The binder covers a patch of a Megasphaera sulfurtransferase of the TusA family, where a helix lies beside a stretch of β-sheet and the adjoining loops. The patch mixes nonpolar side chains with polar and charged ones. All structures and outcomes here come from computation, and none has been measured in an experiment.

Target sequence: MNIDNTIDITDVVCPVTYVKVKVELEDMEPGQVLSVRLNSGDALQNVPRSLKNDGHRVFDVTDNEDGTYTILVERGQDD

Starting design, a 90-residue minibinder: MSKYLGGLIVLVFMFDVPDEEKARELAKKLAKGVESGDREKVEEALKEAVENSKDKEKAEKKLEKLKKKLDEGPKNAEEIYKVLMDFLNQ

Predicted complex (target, then binder):
């Protein structure tokens, strides 16, 4: 598995969380993989859903055992 | 702590379960079913997610689609987990 970019959004709260992820994905090519570190709670609930709704694929979720999670996201095709 | 738990929490949130404590509880039940290869336990936990969903009709449709994929024959923990994770993107 090759990770093309990494972002950490543990320093922000919703709704800024998804905005940062979306901006990062917009600078990537379809099929590339973004690693996202996020907090439990609102971010874990909302960011994966927003990614799916925008056509991206969440395919791995890791519990970092410190209150944060790392998710792997494949950038979807452009509309 | 189950290696499946994080992904299953996300899956339960995709069923629109709004209460985070409840979603984590359901994900733990799901994880036990997955680890044991117990399809009935997996389905029971998913039915509870539907019952706790803020949009039960949509959640029920998701459950029916997921049950069809589980009927296609995953036999062990890893195969069941893969079906569930592939479903995140449905």
């Amino acid at each position: 598995m090759n990770i093309d970019n990494t972002i950490d959004i543990t320093d922000v709260v919703c709704p800024v969380t998804y905005v940062k992820v979306k901006v990062e994905l917009e600078d990537m090519e379809p099929g590339q993989v973004l690693s996202v570190r996020l907090n439990s709670g609102d971010a874990l609930q909302n960011v994966p859903r927003s990614l799916k709704n925008d056509g991206h694929r969440v395919f791995d979720v890791t519990d970092n055992e410190d209150g944060t999670y790392t998710i792997l996201v494949e950038r979807g095709q452009d509309d | 702590m189950s290696k499946y738990l994080g992904g299953l929490i996300v899956l339960v949130f995709m069923f629109d379960v709004p209460d985070e404590e409840k979603a984590r509880e359901l994900a733990k039940k799901l994880a036990k079913g997955v680890e044991s290869g117990d399809r009935e336990k997996v389905e029971e936990a998913l039915k509870e997610a539907v019952e706790n969903s803020k949009d039960k009709e949509k959640a029920e449709k998701k459950l029916e689609k997921l049950k069809k994929k589980l009927d296609e024959g995953p036999k062990n923990a890893e195969e069941i987990y893969k079906v569930l994770m592939d479903f995140l993107n449905q």

Each variant is built on the current lead, the best design so far, and compared with it. Edits always refer to the binder, and the starting design is the first lead.

Q: Near the binder's C-terminus, Asn89 rests on the target's Arg57 and hydrogen-bonds to the backbone of Val58. What does N89K do?

A: It is strongly disfavored by the calculation, and no reliable complex is predicted. Lysine probably overshoots the backbone partner while bringing positive charge near the target's Arg57.

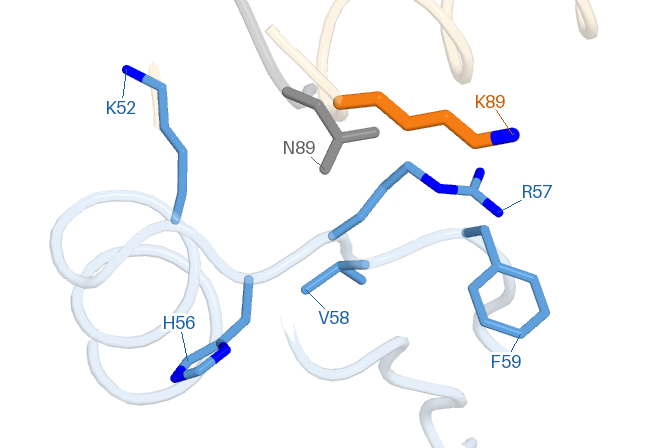
N89K, overlaid on the earlier pose near target Lys52, Arg57 and Val58, with the old side chain gray, the new one orange and target residues blue. The close-ups each come from a single predicted structure, whose polar contacts are dashed; a bond that most other predictions lack is treated as absent in the text.

Q: The binder's Phe13 lies against target Leu44 and Gln45, with a backbone hydrogen bond to Arg49. How does F13L/N89A fare, which also removes the amide facing target Val58?

A: The calculation disfavors it heavily and yields no dependable pose. Losing the ring, the amide or both could be responsible.

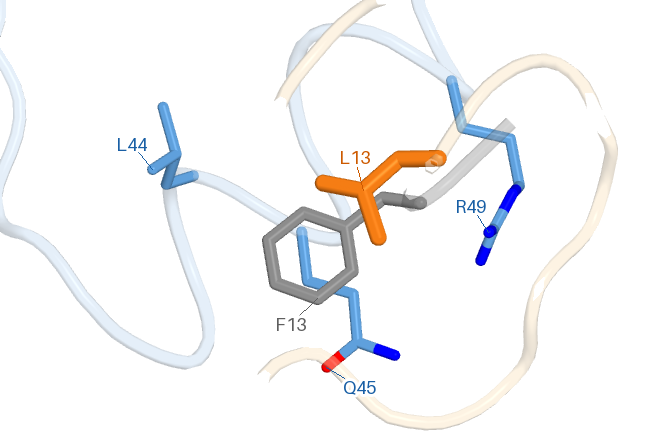
F13L with target Leu44, Gln45 and Arg49.

Q: Binder Met14 stretches across the target helix at Pro48, Arg49 and Lys52. What happens with M14A?

A: This variant is disfavored, and its placement becomes uncertain. A methyl group likely covers too little of the surface that methionine spans.

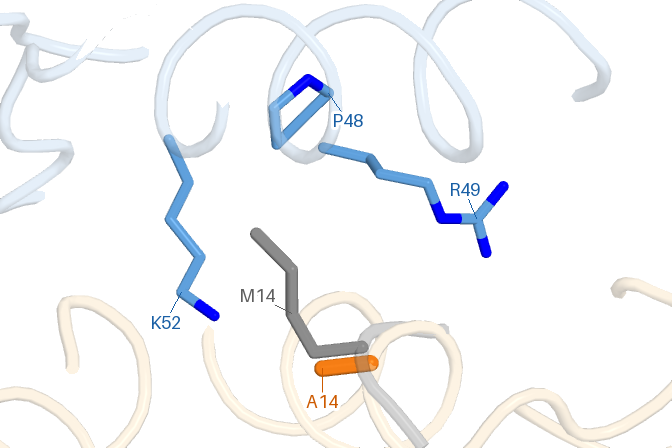
M14A with target Pro48, Arg49 and Lys52.

Q: Binder Gly6 only grazes the target's Val61 and Tyr69. What about G6L?

A: Leucine is sharply disfavored, with no trustworthy docking. Glycine may allow the binder's first helix to approach the sheet more closely than a bulky side chain permits.

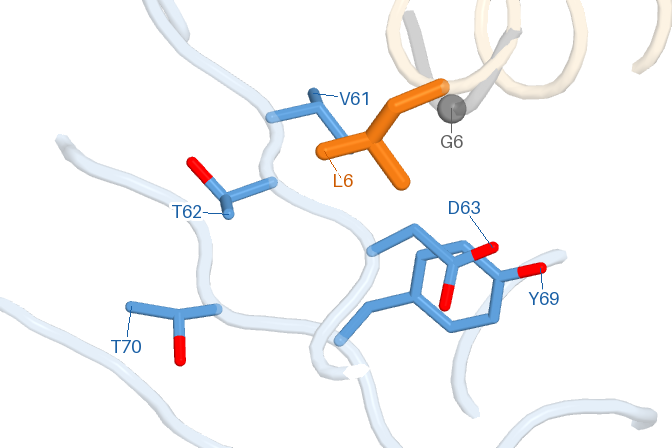
G6L, overlaid on the earlier pose near target Val61, Asp63 and Tyr69.

Q: How does N89S change things, where the binder's asparagine meets target Arg57 and Val58?

A: The calculation strongly disfavors serine and cannot place the binder with confidence. A hydroxyl can hydrogen-bond, but this one may be too short to reach the same backbone.

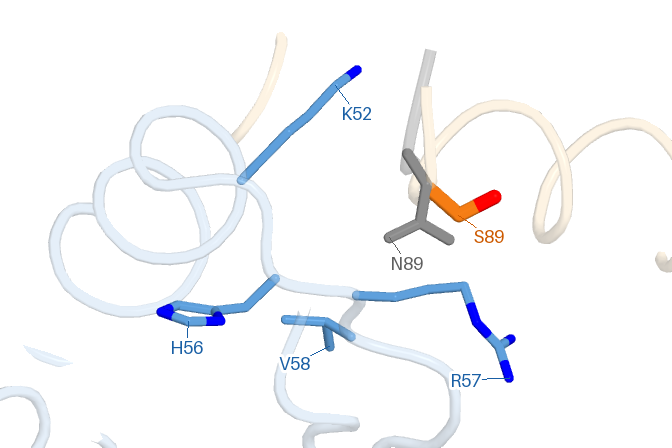
N89S with target Lys52, Arg57 and Val58.

Q: Binder Glu20 hydrogen-bonds to the backbone of target Gly41, while binder Met85 has no consistent partner on the target. What comes of E20Q/M85D?

A: The pair is heavily disfavored, leaving the pose in doubt. One edit removes a charge and the other puts one in place of a nonpolar side chain, so their effects cannot be separated.

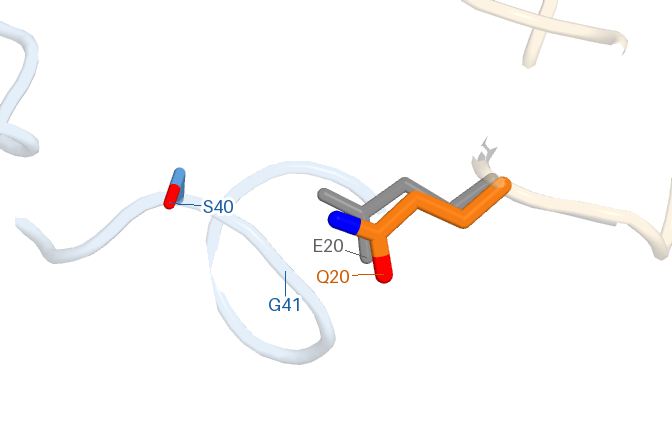
E20Q, overlaid on the earlier pose beside target Ser40 and Gly41.

Q: Binder Arg24 forms a hydrogen bond with target Tyr69. What follows from reversing its charge with R24E?

A: The reversal is disfavored by the calculation, and no convincing complex emerges. The shorter glutamate may fail to reach the tyrosine.

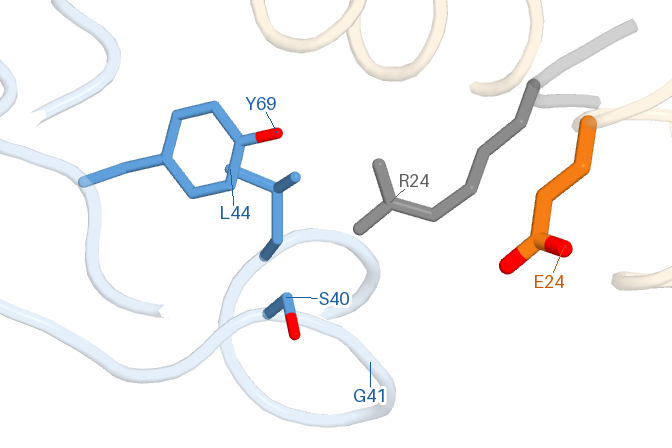
R24E with target Ser40, Gly41, Leu44 and Tyr69.

Q: Binder Val10 nestles among target Leu44, Pro48 and Val61. What is the effect of V10A?

A: Alanine is strongly disfavored, and the binder has no well-defined position. Trimming valine probably leaves a gap in the nonpolar patch between the target's helix and sheet.

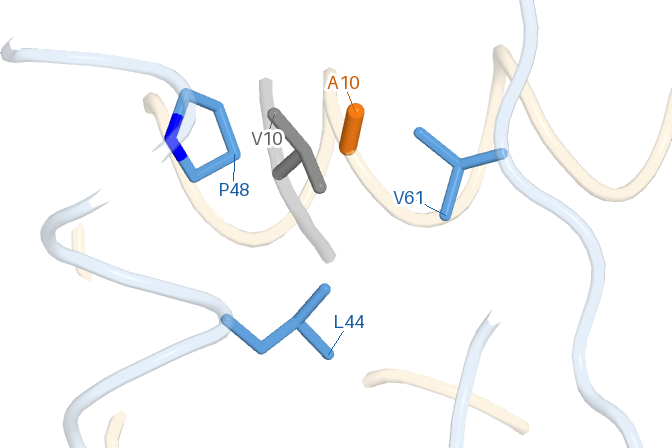
V10A with target Leu44, Pro48 and Val61.

Q: R24K/N89Y alters both the arginine bonded to target Tyr69 and the asparagine bonded to target Val58. Where does it land?

A: The calculation disfavors it, and the predicted arrangement is unreliable. Lysine keeps the charge without arginine's geometry, and tyrosine is much larger than asparagine. Either could matter.

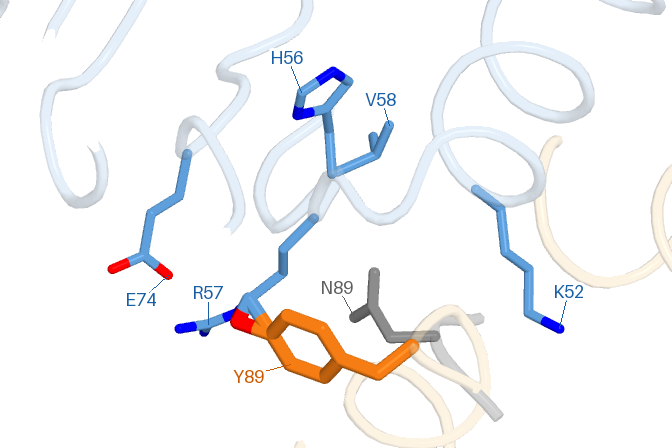
N89Y with target Lys52, Arg57, Val58 and Glu74.

Q: N89D keeps the shape of the side chain lying by target Arg57 and Val58 but makes it acidic. What is the result?

A: It is severely disfavored, with no credible pose despite the nearby arginine. Aspartate cannot normally donate a hydrogen bond, which suggests that the target backbone needs a donor at asparagine's length.

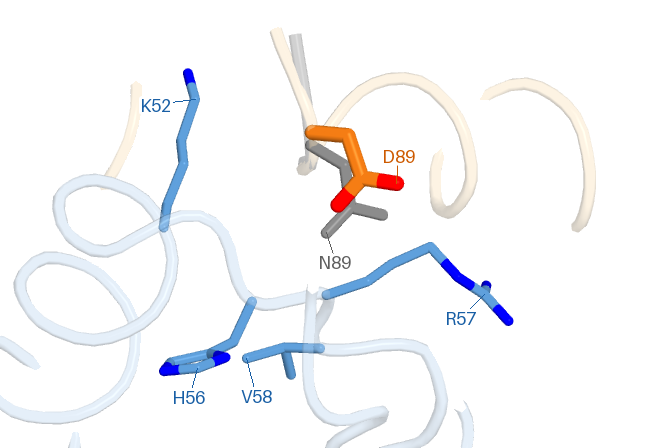
N89D with target Lys52, Arg57 and Val58.

Q: Binder Phe13 contacts target Leu44, Gln45 and Arg49, while binder Leu84 makes no lasting target contact. What does F13H/L84F bring?

A: The calculation favors it, and it becomes the current lead. His13 keeps the packing on target Gln45 and the backbone bond to Arg49 but lets go of Leu44. Phe84 finds no steady partner on the target. A polar ring may suit the glutamine, though this pair alone cannot assign credit.

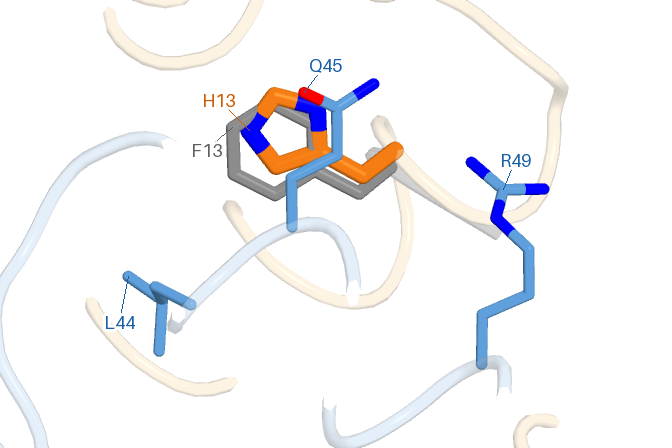
F13H with target Leu44, Gln45 and Arg49.

Q: Binder His13 now sits against target Gln45 and bonds through the backbone to Arg49. What does H13F do, with Phe84 retained?

A: The reversion is disfavored, even though it restores packing on target Leu44. This isolates a preference for histidine, perhaps because the surroundings are partly polar.

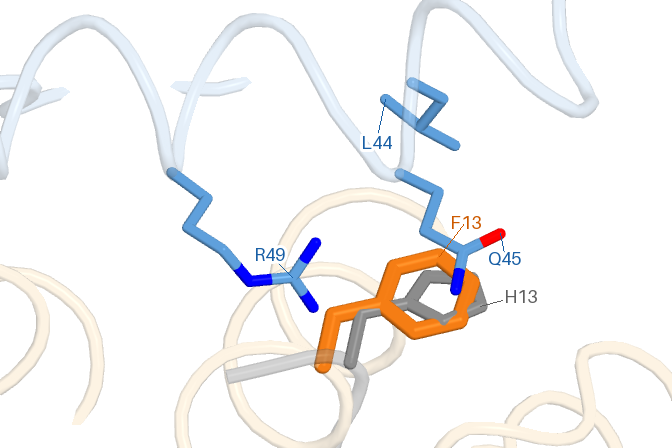
H13F with target Leu44, Gln45 and Arg49.

Q: Pro18, in a binder loop, just brushes target Gln45. How does P18Y compare?

A: The calculation has no real preference, so proline stays. Tyr18 lies against target Gln45 and Arg49 and adds a backbone hydrogen bond to Gln45. The loss of proline's rigidity may offset these contacts.

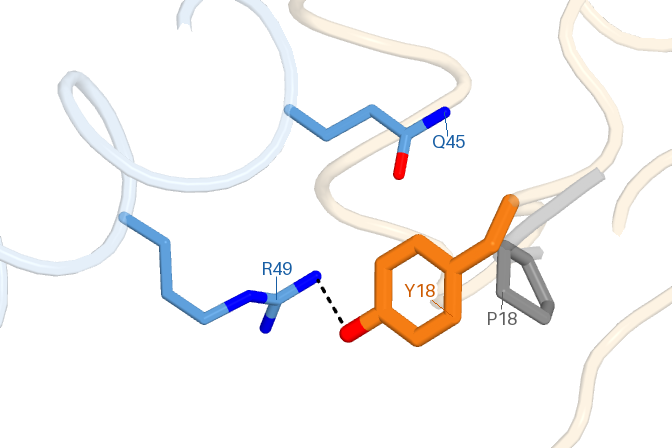
P18Y with target Gln45 and Arg49.

Q: In the current lead, binder Leu88 makes only glancing contact with target Lys52 and Val58. What happens with its isomer in L88I?

A: Isoleucine is strongly favored by the calculation and is carried forward. It settles against target Val58, and binder Met85 now meets target Phe59. Branching closer to the backbone may seat this helix better along the strand.

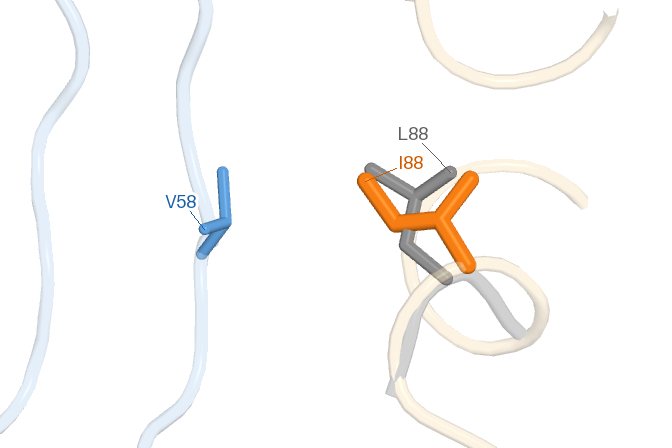
L88I with target Val58.

Q: Binder Asp16, originally salt-bridged to target Arg49, now scarcely reaches it. What about D16R?

A: The calculation disfavors this by a wide margin and finds no secure pose. Repulsion between the arginines is a plausible cause, even though the aspartate's contact was slight.

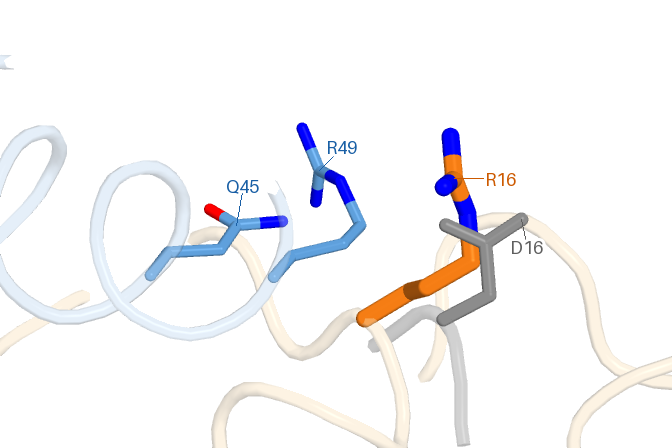
D16R with target Gln45 and Arg49.

Q: H13N swaps a ring for an amide at the binder position touching target Gln45 and Arg49. How does it fare?

A: Asparagine is disfavored. Those contacts persist, and binder Ile9 gains packing on target Tyr69, but binder Glu20 stops packing on target Ser40. With phenylalanine also behind histidine, the site seems to prefer a ring and polarity together.

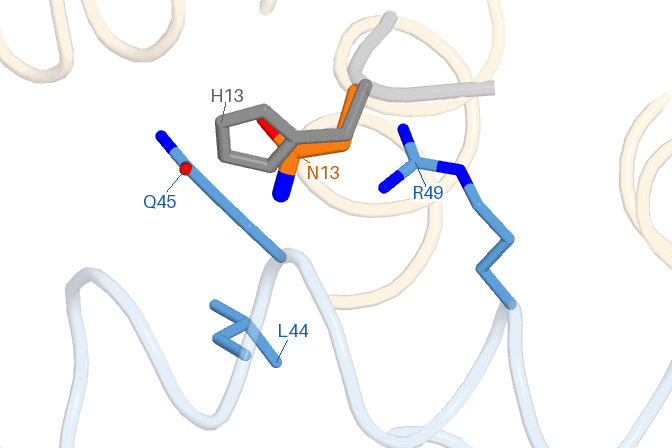
H13N with target Leu44, Gln45 and Arg49.

Q: Binder Glu20 lies against target Ser40 and Gly41 and hydrogen-bonds to both. What does E20H do?

A: It is neither favored nor disfavored, and glutamate remains. His20 loses the hydrogen bonds but packs on target Ser40, Gly41 and Tyr69, while binder Ile9 also reaches that tyrosine. The added packing may compensate.

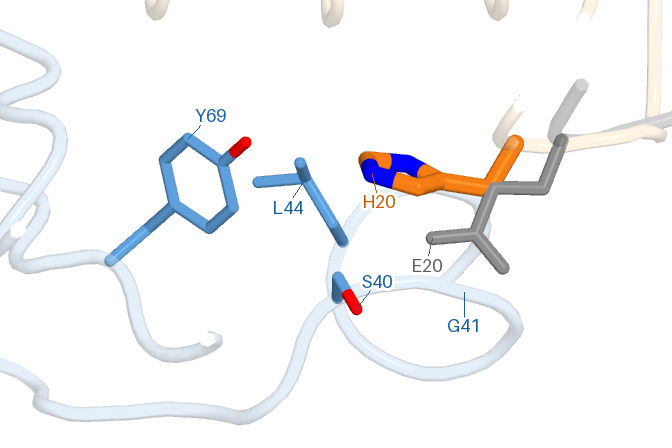
E20H with target Ser40, Gly41, Leu44 and Tyr69.

Q: Binder Ile9 leans on target Leu44. What follows from I9A?

A: Favored by the calculation, this variant becomes the current lead. Ala9 meets target Tyr69, binder His13 gains target Gly41 and Leu44, and binder Asp16 hydrogen-bonds to target Gln45. In exchange, His13 loses its backbone bond to target Arg49, and binder Met14 leaves target Pro48 and Arg49. The smaller side chain apparently lets the helix shift.

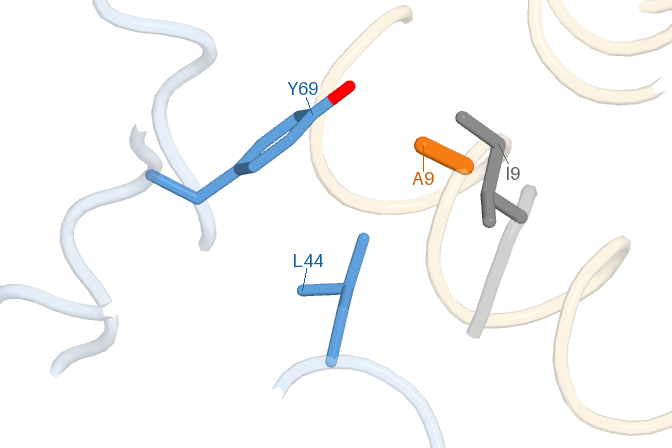
I9A with target Leu44 and Tyr69.

Q: Binder Glu20 now hydrogen-bonds to target Ser40. What is the effect of E20L?

A: Leucine is strongly disfavored, and the binder's position is left unresolved. Since histidine was tolerated earlier without that bond, the loop may call for a polar neighbor more than for a particular bond or charge.

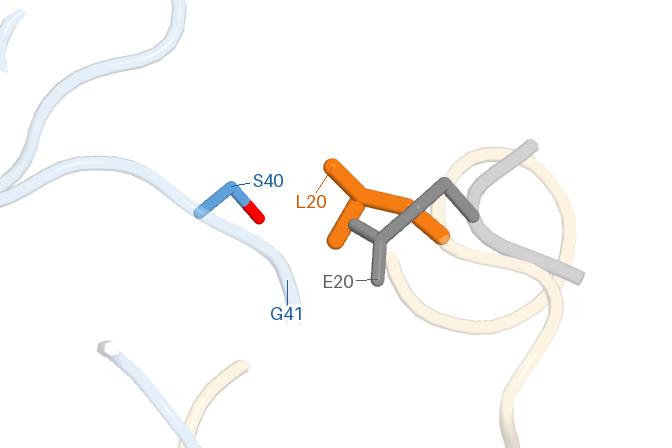
E20L, overlaid on the earlier pose beside target Ser40 and Gly41.

The best design overall is I9A/F13H/L84F/L88I. The calculation favors it greatly over the start and predicts its interface with confidence.

Final sequence: MSKYLGGLAVLVHMFDVPDEEKARELAKKLAKGVESGDREKVEEALKEAVENSKDKEKAEKKLEKLKKKLDEGPKNAEEIYKVFMDFINQ

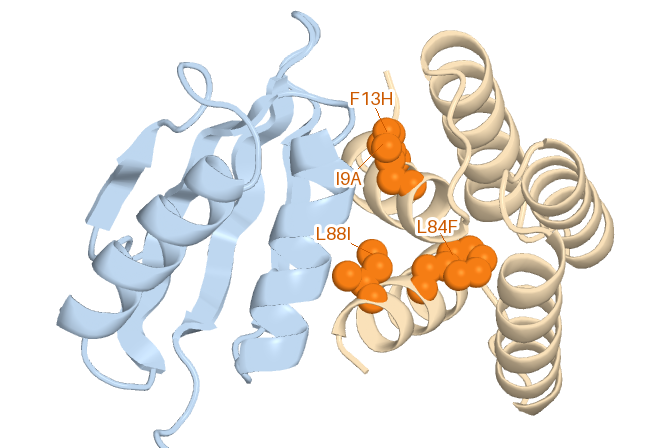
The final complex, with the target pale blue, the binder pale orange and the side chains that differ from the start as orange spheres.

On the binder's first helix, the predictions favor valine at position 10 to fill the patch formed by target Leu44, Pro48 and Val61. They also favor small residues at 6 and 9, near target Tyr69, and histidine's polar ring at 13, against target Gly41, Leu44 and Gln45. Along the target strand, they favor Asn89 bonding to the Val58 backbone, with binder Met85 covering Val58 and Phe59. Isoleucine at 88 brings a large predicted gain, although its own contact does not persist in the final model.

Around the edge, the models favor keeping binder Asp16 by target Gln45 and a polar residue, glutamate or histidine, at 20 by target Ser40. Binder Met14 and Arg24 appear useful in the starting design but have no firm contacts in the final one, and the contribution of Phe84 is unresolved. The predictions argue against bulk at binder position 6, trimming at 10, positive charge at 16, leucine at 20 and giving up the asparagine at 89.